# A nanobody on the sheet edge of a nucleotidyltransferase domain

## The target and its site

The target is the polymerase beta nucleotidyltransferase domain-containing protein from *Conservatibacter flavescens*; the sequence used here may be one domain of it. Enzymes of this broad family typically transfer nucleotides onto other molecules.

Target sequence: MMFGLTQRVIDKINTVFMAYPEVEKVIIYGSRAKGTFREGSDIDLAMIGEHLNENLRSRIYWQLDDLDTPYLFDLSLLSSITNEKLIADIKRDGQPFYIKNKENE

The binder is a nanobody, a single antibody domain that usually meets its target through three loops, CDR1, CDR2 and CDR3.

Starting nanobody: QVQLQESGGGLVQAGGSLRLSCAASAALDDNYLVGWYRQAPGKERAAAAAAISRGGSSAADSVKGRFTISRDNAKNTVYLQMNSLKPEDTAVYYCAALNLDPDLPDYWGQGTQVTVSS

Structure prediction before any mutation:
């Protein structure tokens, strides 16, 4: 279990990201990254990728929402976040959640 | 350009401990997430469940109760303290500095082998 999530839930989420080559990295932040979460806490995710856009974010969000999990997702493009306090929180507490698979280093 | 150099890997019996070190050749700004990853034989690197997060003081619990990340900023070094090692922990362990800016490079170490015998 990581971030208060079972491996099964994490695998379901990452299977969605794996379908989108534009997603290079995903950072988890908020209570689950800090370890202050409650059982029903949201899953706060920021996506990183040069070719991501709002249309892709929306499509990915709905696929995450459609997963058979009890969790609510907060999905953002890191490049679109303008709130300086939130950016600072992500830099301080954020942790890698997904990294695009790279064939043989 | 920054180089990351891992050390501290090796062969250890189950139940043992190892401390891995990752030295950066220069200080990294706060746009880099520095952490530890592992790749077991026949598996992909950095599966989220196997990833060991950066900066252990508040949220570094990726391997519950056994692994702890710490940092010495004066030495530009990040450590992975690995306790109660199990054969399942056998893997190549990588230090990585992941850039939050998609236009800038990530840095990866060469990896250090950890082998846990039964």
């Amino acid at each position: 279990m990581m971030f208060g999530l079972t491996q099964r839930v994490i695998d379901k989420i990452n299977t969605v990201f794996m379908a989108y080559p534009e997603v290079e990295k995903v950072i988890i932040y908020g209570s689950r990254a800090k370890g202050t979460f409650r059982e029903g806490s949201d899953i706060d995710l920021a996506m990183i990728g040069e070719h991501l856009n709002e249309n892709l974010r929306s499509r990915i969000y709905w696929q995450l929402d459609d997963l058979d999990t009890p969790y609510l997702f907060d999905l953002s493009l890191l490049s679109s976040i303008t709130n300086e306090k939130l950016i600072a929180d992500i830099k301080r507490d954020g942790q890698p959640f997904y990294i695009k698979n790279k064939e043989n280093e | 350009q920054v180089q990351l150099q891992e050390s501290g890997g090796g062969l250890v019996q189950a139940g043992g401990s190892l401390r891995l070190s990752c030295a950066a050749s220069a200080a990294l700004d706060d746009n880099y997430l520095v952490g530890w990853y592992r790749q077991a034989p026949g598996k992909e690197r950095a599966a989220a469940a196997a990833a060991i997060s950066r900066g252990g003081s508040s949220a570094a619990d990726s391997v519950k109760g056994r692994f702890t990340i710490s940092r010495d900023n004066a030495k530009n070094t990040v450590y992975l303290q690995m306790n109660s090692l199990k054969p399942e922990d056998t893997a190549v362990y990588y230090c990585a500095a992941l850039n939050l800016d998609p236009d800038l490079p990530d840095y990866w170490g060469q990896g250090t082998q950890v082998t846990v015998s039964s």

Both chains are numbered sequentially from their first residue, so antibody numbering schemes do not apply. No laboratory measurement enters this account: the structures and the binding effects are all computed predictions.

The target site is mixed. Its center is a greasy strand surface, with I27, P96, F97 and I99. Around it lie the positively charged K25 and K91, the negatively charged E50 and E103, and the flexible start of the chain, M1 to F3. Each variant below is compared with the parent sequence, meaning the best design up to that point.

## K25 and the greasy center: D106 and L33

D106, in the binder's CDR3, forms a salt bridge with the target's K25. The replacement D106E keeps the negative charge but lengthens the side chain. The modelled interaction gets much weaker, and the parent sequence stays. The model no longer settles on a trustworthy placement for the binder, so no contact can be read for E106. Since the charge is unchanged, the extra length is the likely problem.

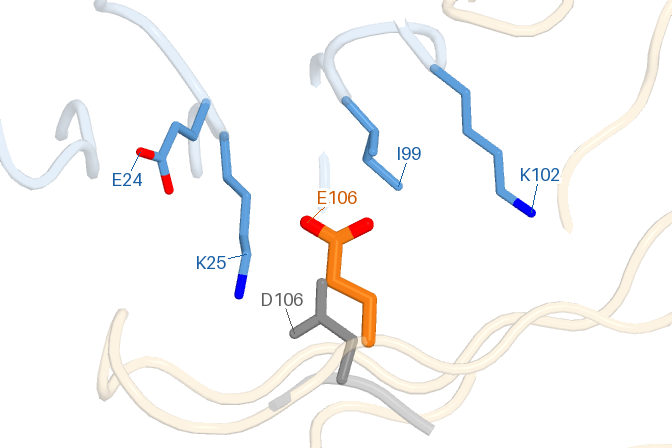
Close-up of D106E, with the old side chain in gray, the new one in orange and target residues E24, K25, I99 and K102 in blue. These views use one predicted model apiece and draw its polar contacts as dashes; some don't hold up in repeat predictions, and the text doesn't count them.

L33, in CDR1, rests against the target's I27. L33V swaps it for a smaller greasy residue. This variant is expected to be a much weaker binder, and it is not carried forward. The nanobody shifts on the target, and V33 meets P96 instead of I27. Valine is shorter than leucine and branches right beside the backbone, so it probably fills the space differently.

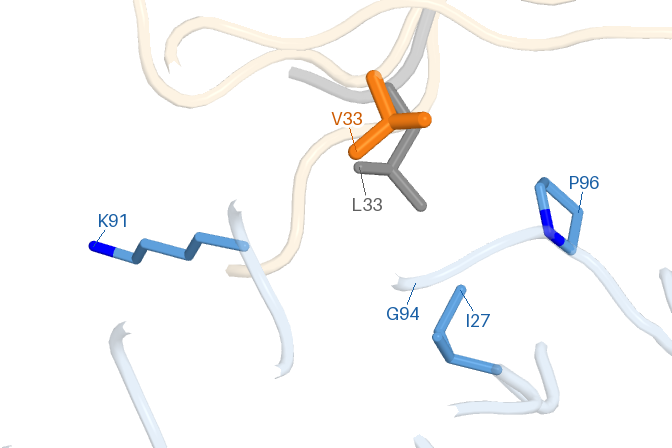
Close-up of L33V, with the old side chain in gray, the new one in orange and target residues I27, K91, G94 and P96 in blue.

L33I tests the same position with a side chain as large as leucine but branched closer to the backbone. Computed binding goes down, though less sharply than with valine, and L33 is kept. I33 also turns from I27 to P96. Elsewhere, D30 loses its salt bridge with K91, L98 leaves P96 and P102 leaves E50. Shape, and not just greasiness, seems to matter here.

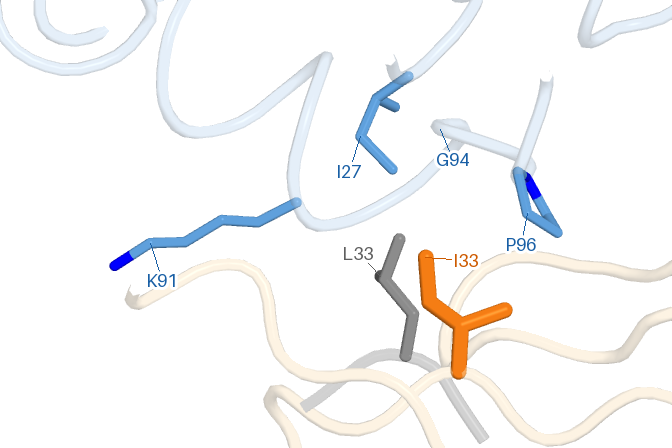
Close-up of L33I, with the old side chain in gray, the new one in orange and target residues I27, K91, G94 and P96 in blue.

## The outer loops: S58, N99 and D103

S58 sits in CDR2 and has no steady contact with the target. S58W puts a large aromatic ring there. Despite the added surface, the variant is expected to be a far weaker binder, and the parent sequence is unchanged. W58 reaches M2, F3 and Q95, and D61 gains a hydrogen bond to the backbone of M1, but L98 in CDR3 loses P96. The ring's bulk may cost more in fit than its new contacts return.

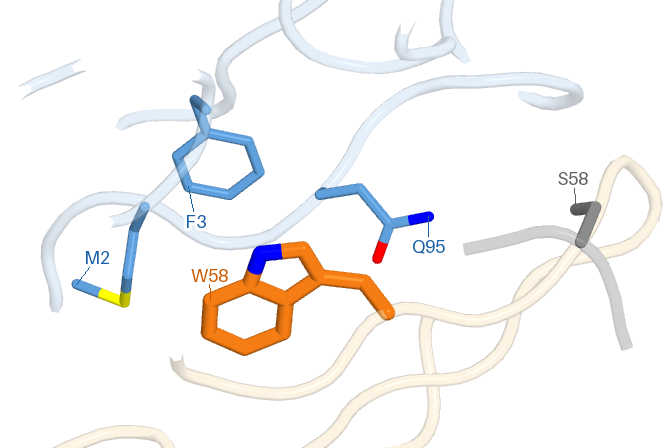
Close-up of S58W, with the old binder laid onto the new pose, the old side chain in gray, the new one in orange and target residues M2, F3 and Q95 in blue.

N99, in CDR3, makes a hydrogen bond to the target's K25 through its own backbone. N99D replaces a neutral side chain with a negatively charged one of similar size. Computed binding drops steeply, and N99 remains. The model finds no reliable placement for this variant. A negative charge near K25 might look attractive, and aspartate has the same backbone, so the contacts do not explain the loss.

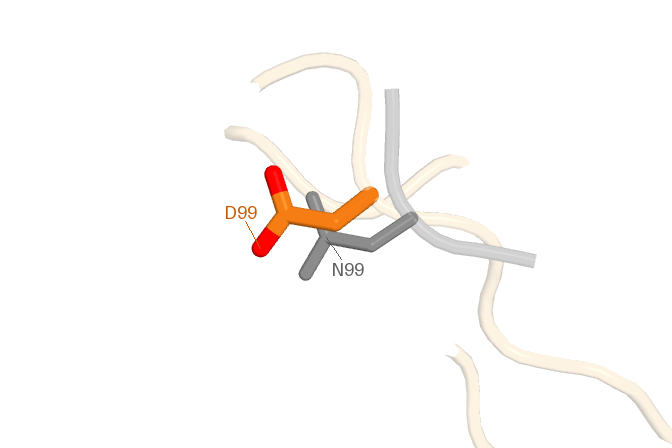
Close-up of N99D, with the old side chain in gray and the new one in orange; no target residue is close enough to be drawn.

D103, also in CDR3, lies near the target's E50, and both are negatively charged. D103T substitutes a neutral, still polar residue. The modelled interaction gets stronger, and the variant becomes the new parent sequence. T103 now rests against E50, while S58 gains contact with A33, including a hydrogen bond to its backbone. Relief of the repulsion between like charges is the likely reason.

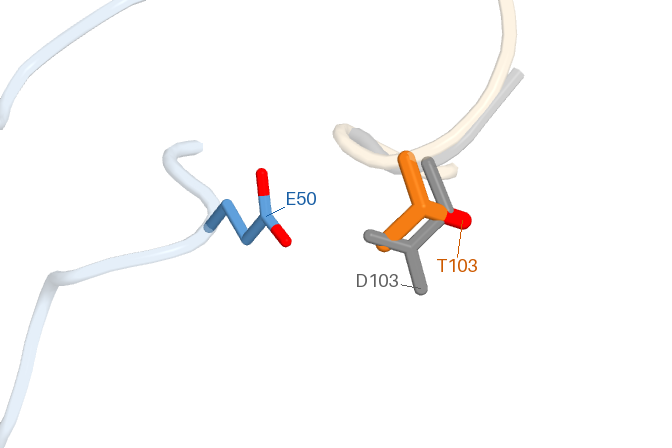
Close-up of D103T, with the old side chain in gray, the new one in orange and target residue E50 in blue.

## Around K91 and P96: N31, L98 and S58 again

N31, in CDR1, hydrogen-bonds to the target's K91. N31E offers that lysine a full negative charge. Computed binding stays about level, so the parent sequence is retained. E31 does form a salt bridge with K91, but L33 moves from I27 to P96. The new charge pairing may be offset by that change in the greasy center.

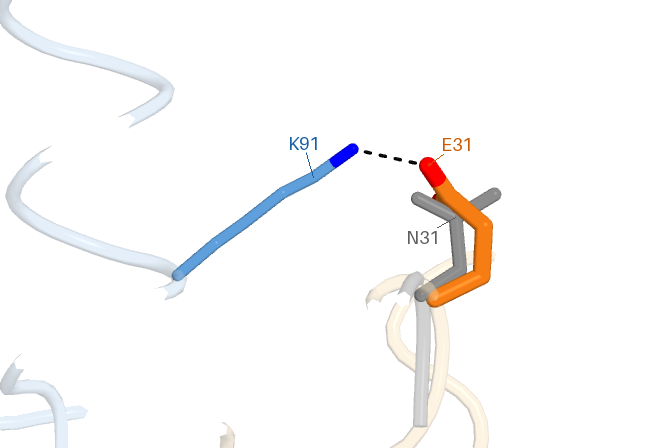
Close-up of N31E, with the old side chain in gray, the new one in orange and target residue K91 in blue.

L98, in CDR3, covers K25, P96 and I99 on the target. L98G removes its side chain altogether. The variant is expected to be a weaker binder and is set aside. The pose shifts, leaving G98 only slight contact with K25 and I99. L33 and W108 pick up some greasy contact, but D30 and N31 both let go of K91. Losing the leucine's greasy bulk probably loosens the whole arrangement.

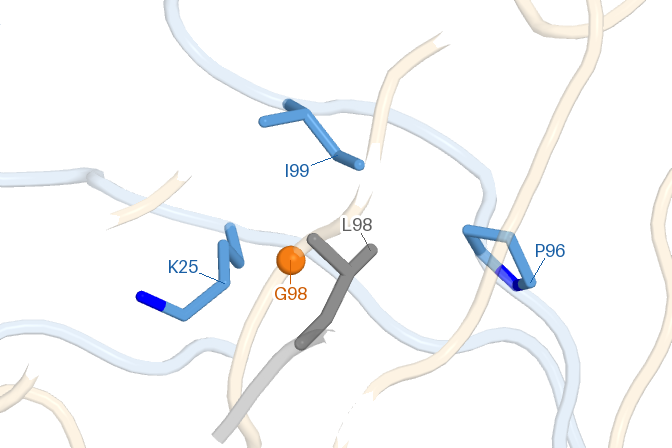
Close-up of L98G, with the old side chain in gray, the new one in orange and target residues K25, P96 and I99 in blue.

In the current parent sequence, S58 touches F3 and A33 and hydrogen-bonds to Q95 and to the backbone of A33. S58Q installs a longer polar side chain. It makes little difference to the predicted binding, and serine stays. Q58 keeps F3 and A33 and adds G35, but the serine's hydrogen bonds are gone. Extra reach and lost hydrogen bonds may roughly cancel.

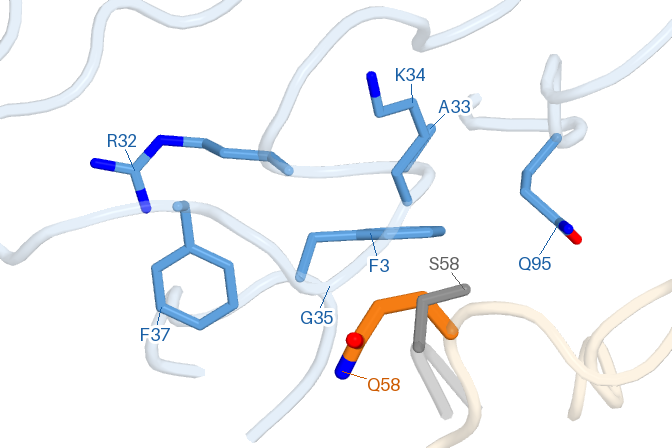
Close-up of S58Q, with the old side chain in gray, the new one in orange and target residues including F3, A33, G35 and Q95 in blue.

L98N returns to the leucine that covers K25, P96 and I99, replacing it with a polar residue. The modelled interaction becomes far weaker, and L98 is kept. The pose shifts again: N98 still touches K25 and I99 but not P96, and D30 loses K91. A polar side chain is probably a poor match for this greasy patch.

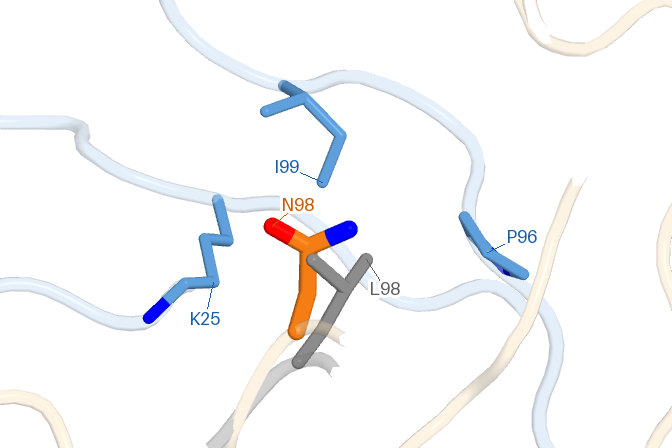
Close-up of L98N, with the old side chain in gray, the new one in orange and target residues K25, P96 and I99 in blue.

## The CDR2 loop: S53, A50 and R54

S53 makes only slight contact with the target's G94 and Q95. S53G strips the position to a bare backbone. Computed binding goes up, and glycine enters the parent sequence. G53 grazes Q95 alone. Nearby, A59 gains F3, while S58 loses A33 and A60 loses M2. This exchange of contacts does not account for the gain.

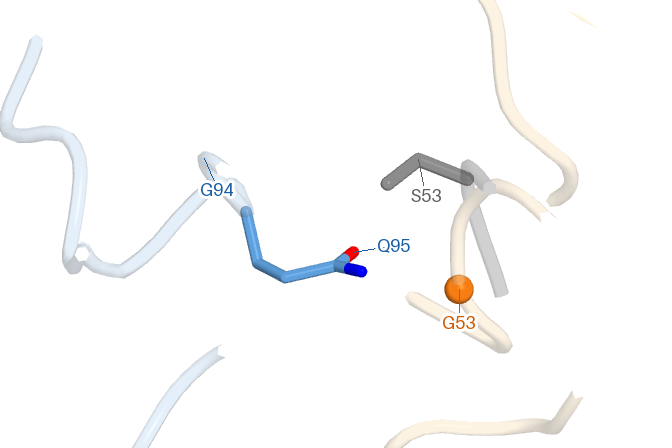
Close-up of S53G, with the old side chain in gray, the new one in orange and target residues G94 and Q95 in blue.

A50, at the start of the same loop, has no steady contact with the target. A50D introduces a negative charge. The variant is expected to be a stronger binder, and it becomes the parent sequence. D50 does not touch the target either, and the only listed change is the loss of a backbone hydrogen bond from R54 to Q95. The contacts leave this improvement unexplained.

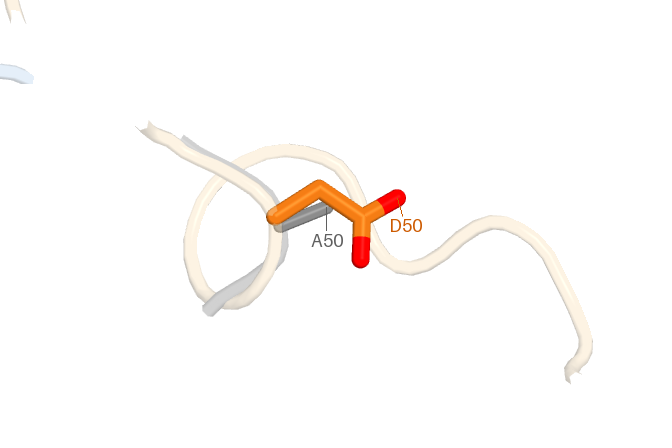
Close-up of A50D, with the old side chain in gray and the new one in orange; no target residue is close enough to be drawn.

R54 is a busy residue: its side chain hydrogen-bonds to the target's backbone at K91, R92 and G94 and lies against Q95. R54Q keeps a polar group but is shorter and uncharged. The modelled interaction weakens greatly, so arginine stays. Q54 retains only the hydrogen bond to the backbone of G94. Its shorter reach likely explains the lost partners.

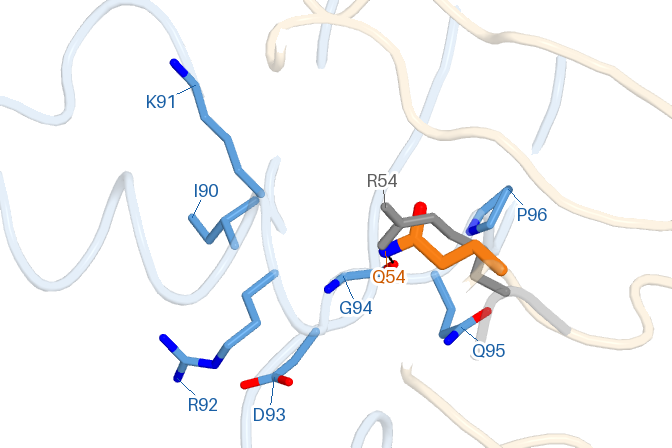
Close-up of R54Q, with the old side chain in gray, the new one in orange and target residues including K91, R92, G94 and Q95 in blue.

R54F instead trades that hydrogen-bonding side chain for an aromatic ring. Computed binding falls here too, and the parent sequence holds. F54 lies against P96, and its backbone hydrogen-bonds to Q95, but Y37, A48 and L98 each lose a contact. Phenylalanine's side chain cannot replace the arginine's hydrogen bonds, which probably outweigh the added greasy contact.

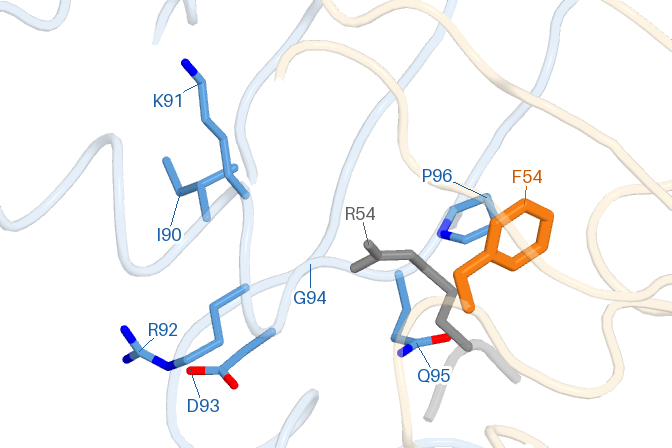
Close-up of R54F, with the old side chain in gray, the new one in orange and target residues including K91, R92, G94 and P96 in blue.

## Three loops revisited: L100, G53 and D30

L100, in CDR3, rests against the target's L78 and K91. L100M brings in another greasy side chain of similar size. The predicted strength is nearly unchanged, and leucine is retained. M100 touches the same two residues, in keeping with how alike the two side chains are.

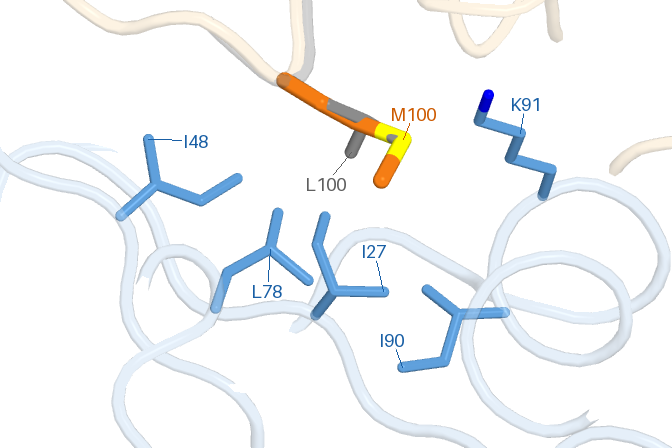
Close-up of L100M, with the old side chain in gray, the new one in orange and target residues I27, I48, L78, I90 and K91 in blue.

G53, now part of the parent sequence, grazes the target's Q95. G53A adds back a single methyl group. The variant is expected to be a weaker binder, and glycine stays. A53 has no steady contact, R54 no longer lies against Q95, though its backbone now hydrogen-bonds there, and A48 loses I99. Even a small side chain may disturb how this loop sits.

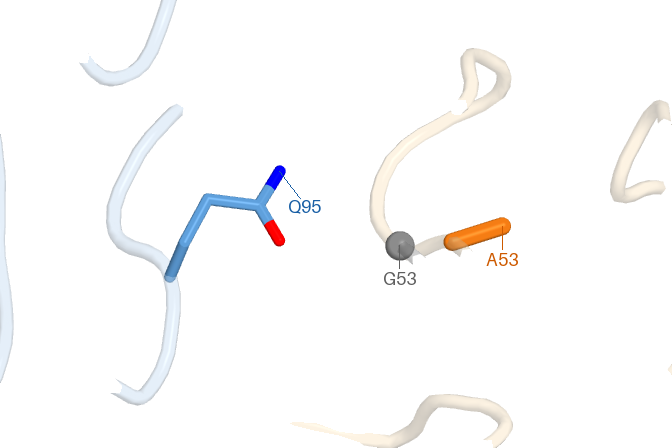
Close-up of G53A, with the old side chain in gray, the new one in orange and target residue Q95 in blue.

D30, in CDR1, forms a salt bridge with the target's K91 and lies against it. D30V replaces the charge with a greasy side chain. Computed binding falls heavily, and D30 is kept. The model gives no dependable placement for the variant. Valine cannot form a salt bridge, so the lysine probably loses its charged partner.

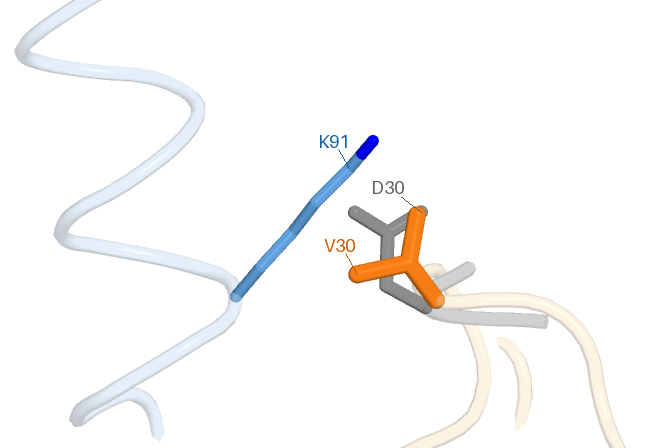
Close-up of D30V, with the variant laid onto the earlier design's pose, the old side chain in gray, the new one in orange and target residue K91 in blue.

## The assembled interface

The best design is the parent sequence that D30V was compared with. It carries D103T, S53G and A50D, and is predicted to bind far more strongly than the starting nanobody.

Final nanobody: QVQLQESGGGLVQAGGSLRLSCAASAALDDNYLVGWYRQAPGKERAAAADAIGRGGSSAADSVKGRFTISRDNAKNTVYLQMNSLKPEDTAVYYCAALNLDPTLPDYWGQGTQVTVSS

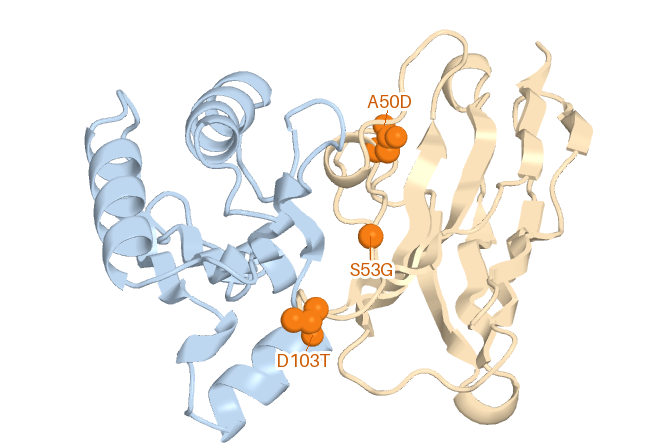
The whole final complex, with the target in pale blue, the binder in pale orange and the side chains that differ from the start as orange spheres.

## What this target wants from a binder

The predictions favor matching each part of the site with its own chemistry. The two lysines want negative partners of the right length: D30 for K91 and D106 for K25, where even glutamate is too much of a change. Position 31 is more forgiving, accepting asparagine or glutamate.

The greasy center favors leucine at 33 and 98. Branching beside the backbone is penalized at 33, and a missing or polar side chain at 98. Position 100 takes leucine or methionine equally well. Position 54 calls for arginine, whose side chain reaches several backbone partners on the target.

Near E50, a neutral residue such as threonine at 103 is preferred to a negative one. Position 58 tolerates small or medium polar residues but not tryptophan, and position 53 does best with glycine. Two preferences, for asparagine over aspartate at 99 and for aspartate over alanine at 50, rest on the predicted outcomes alone, because the contacts do not explain them.

The broader lesson is that added contact is no guarantee of better predicted binding. Tryptophan at 58 and phenylalanine at 54 both gain surface and still lose, which suggests protecting the existing fit before trying to extend it.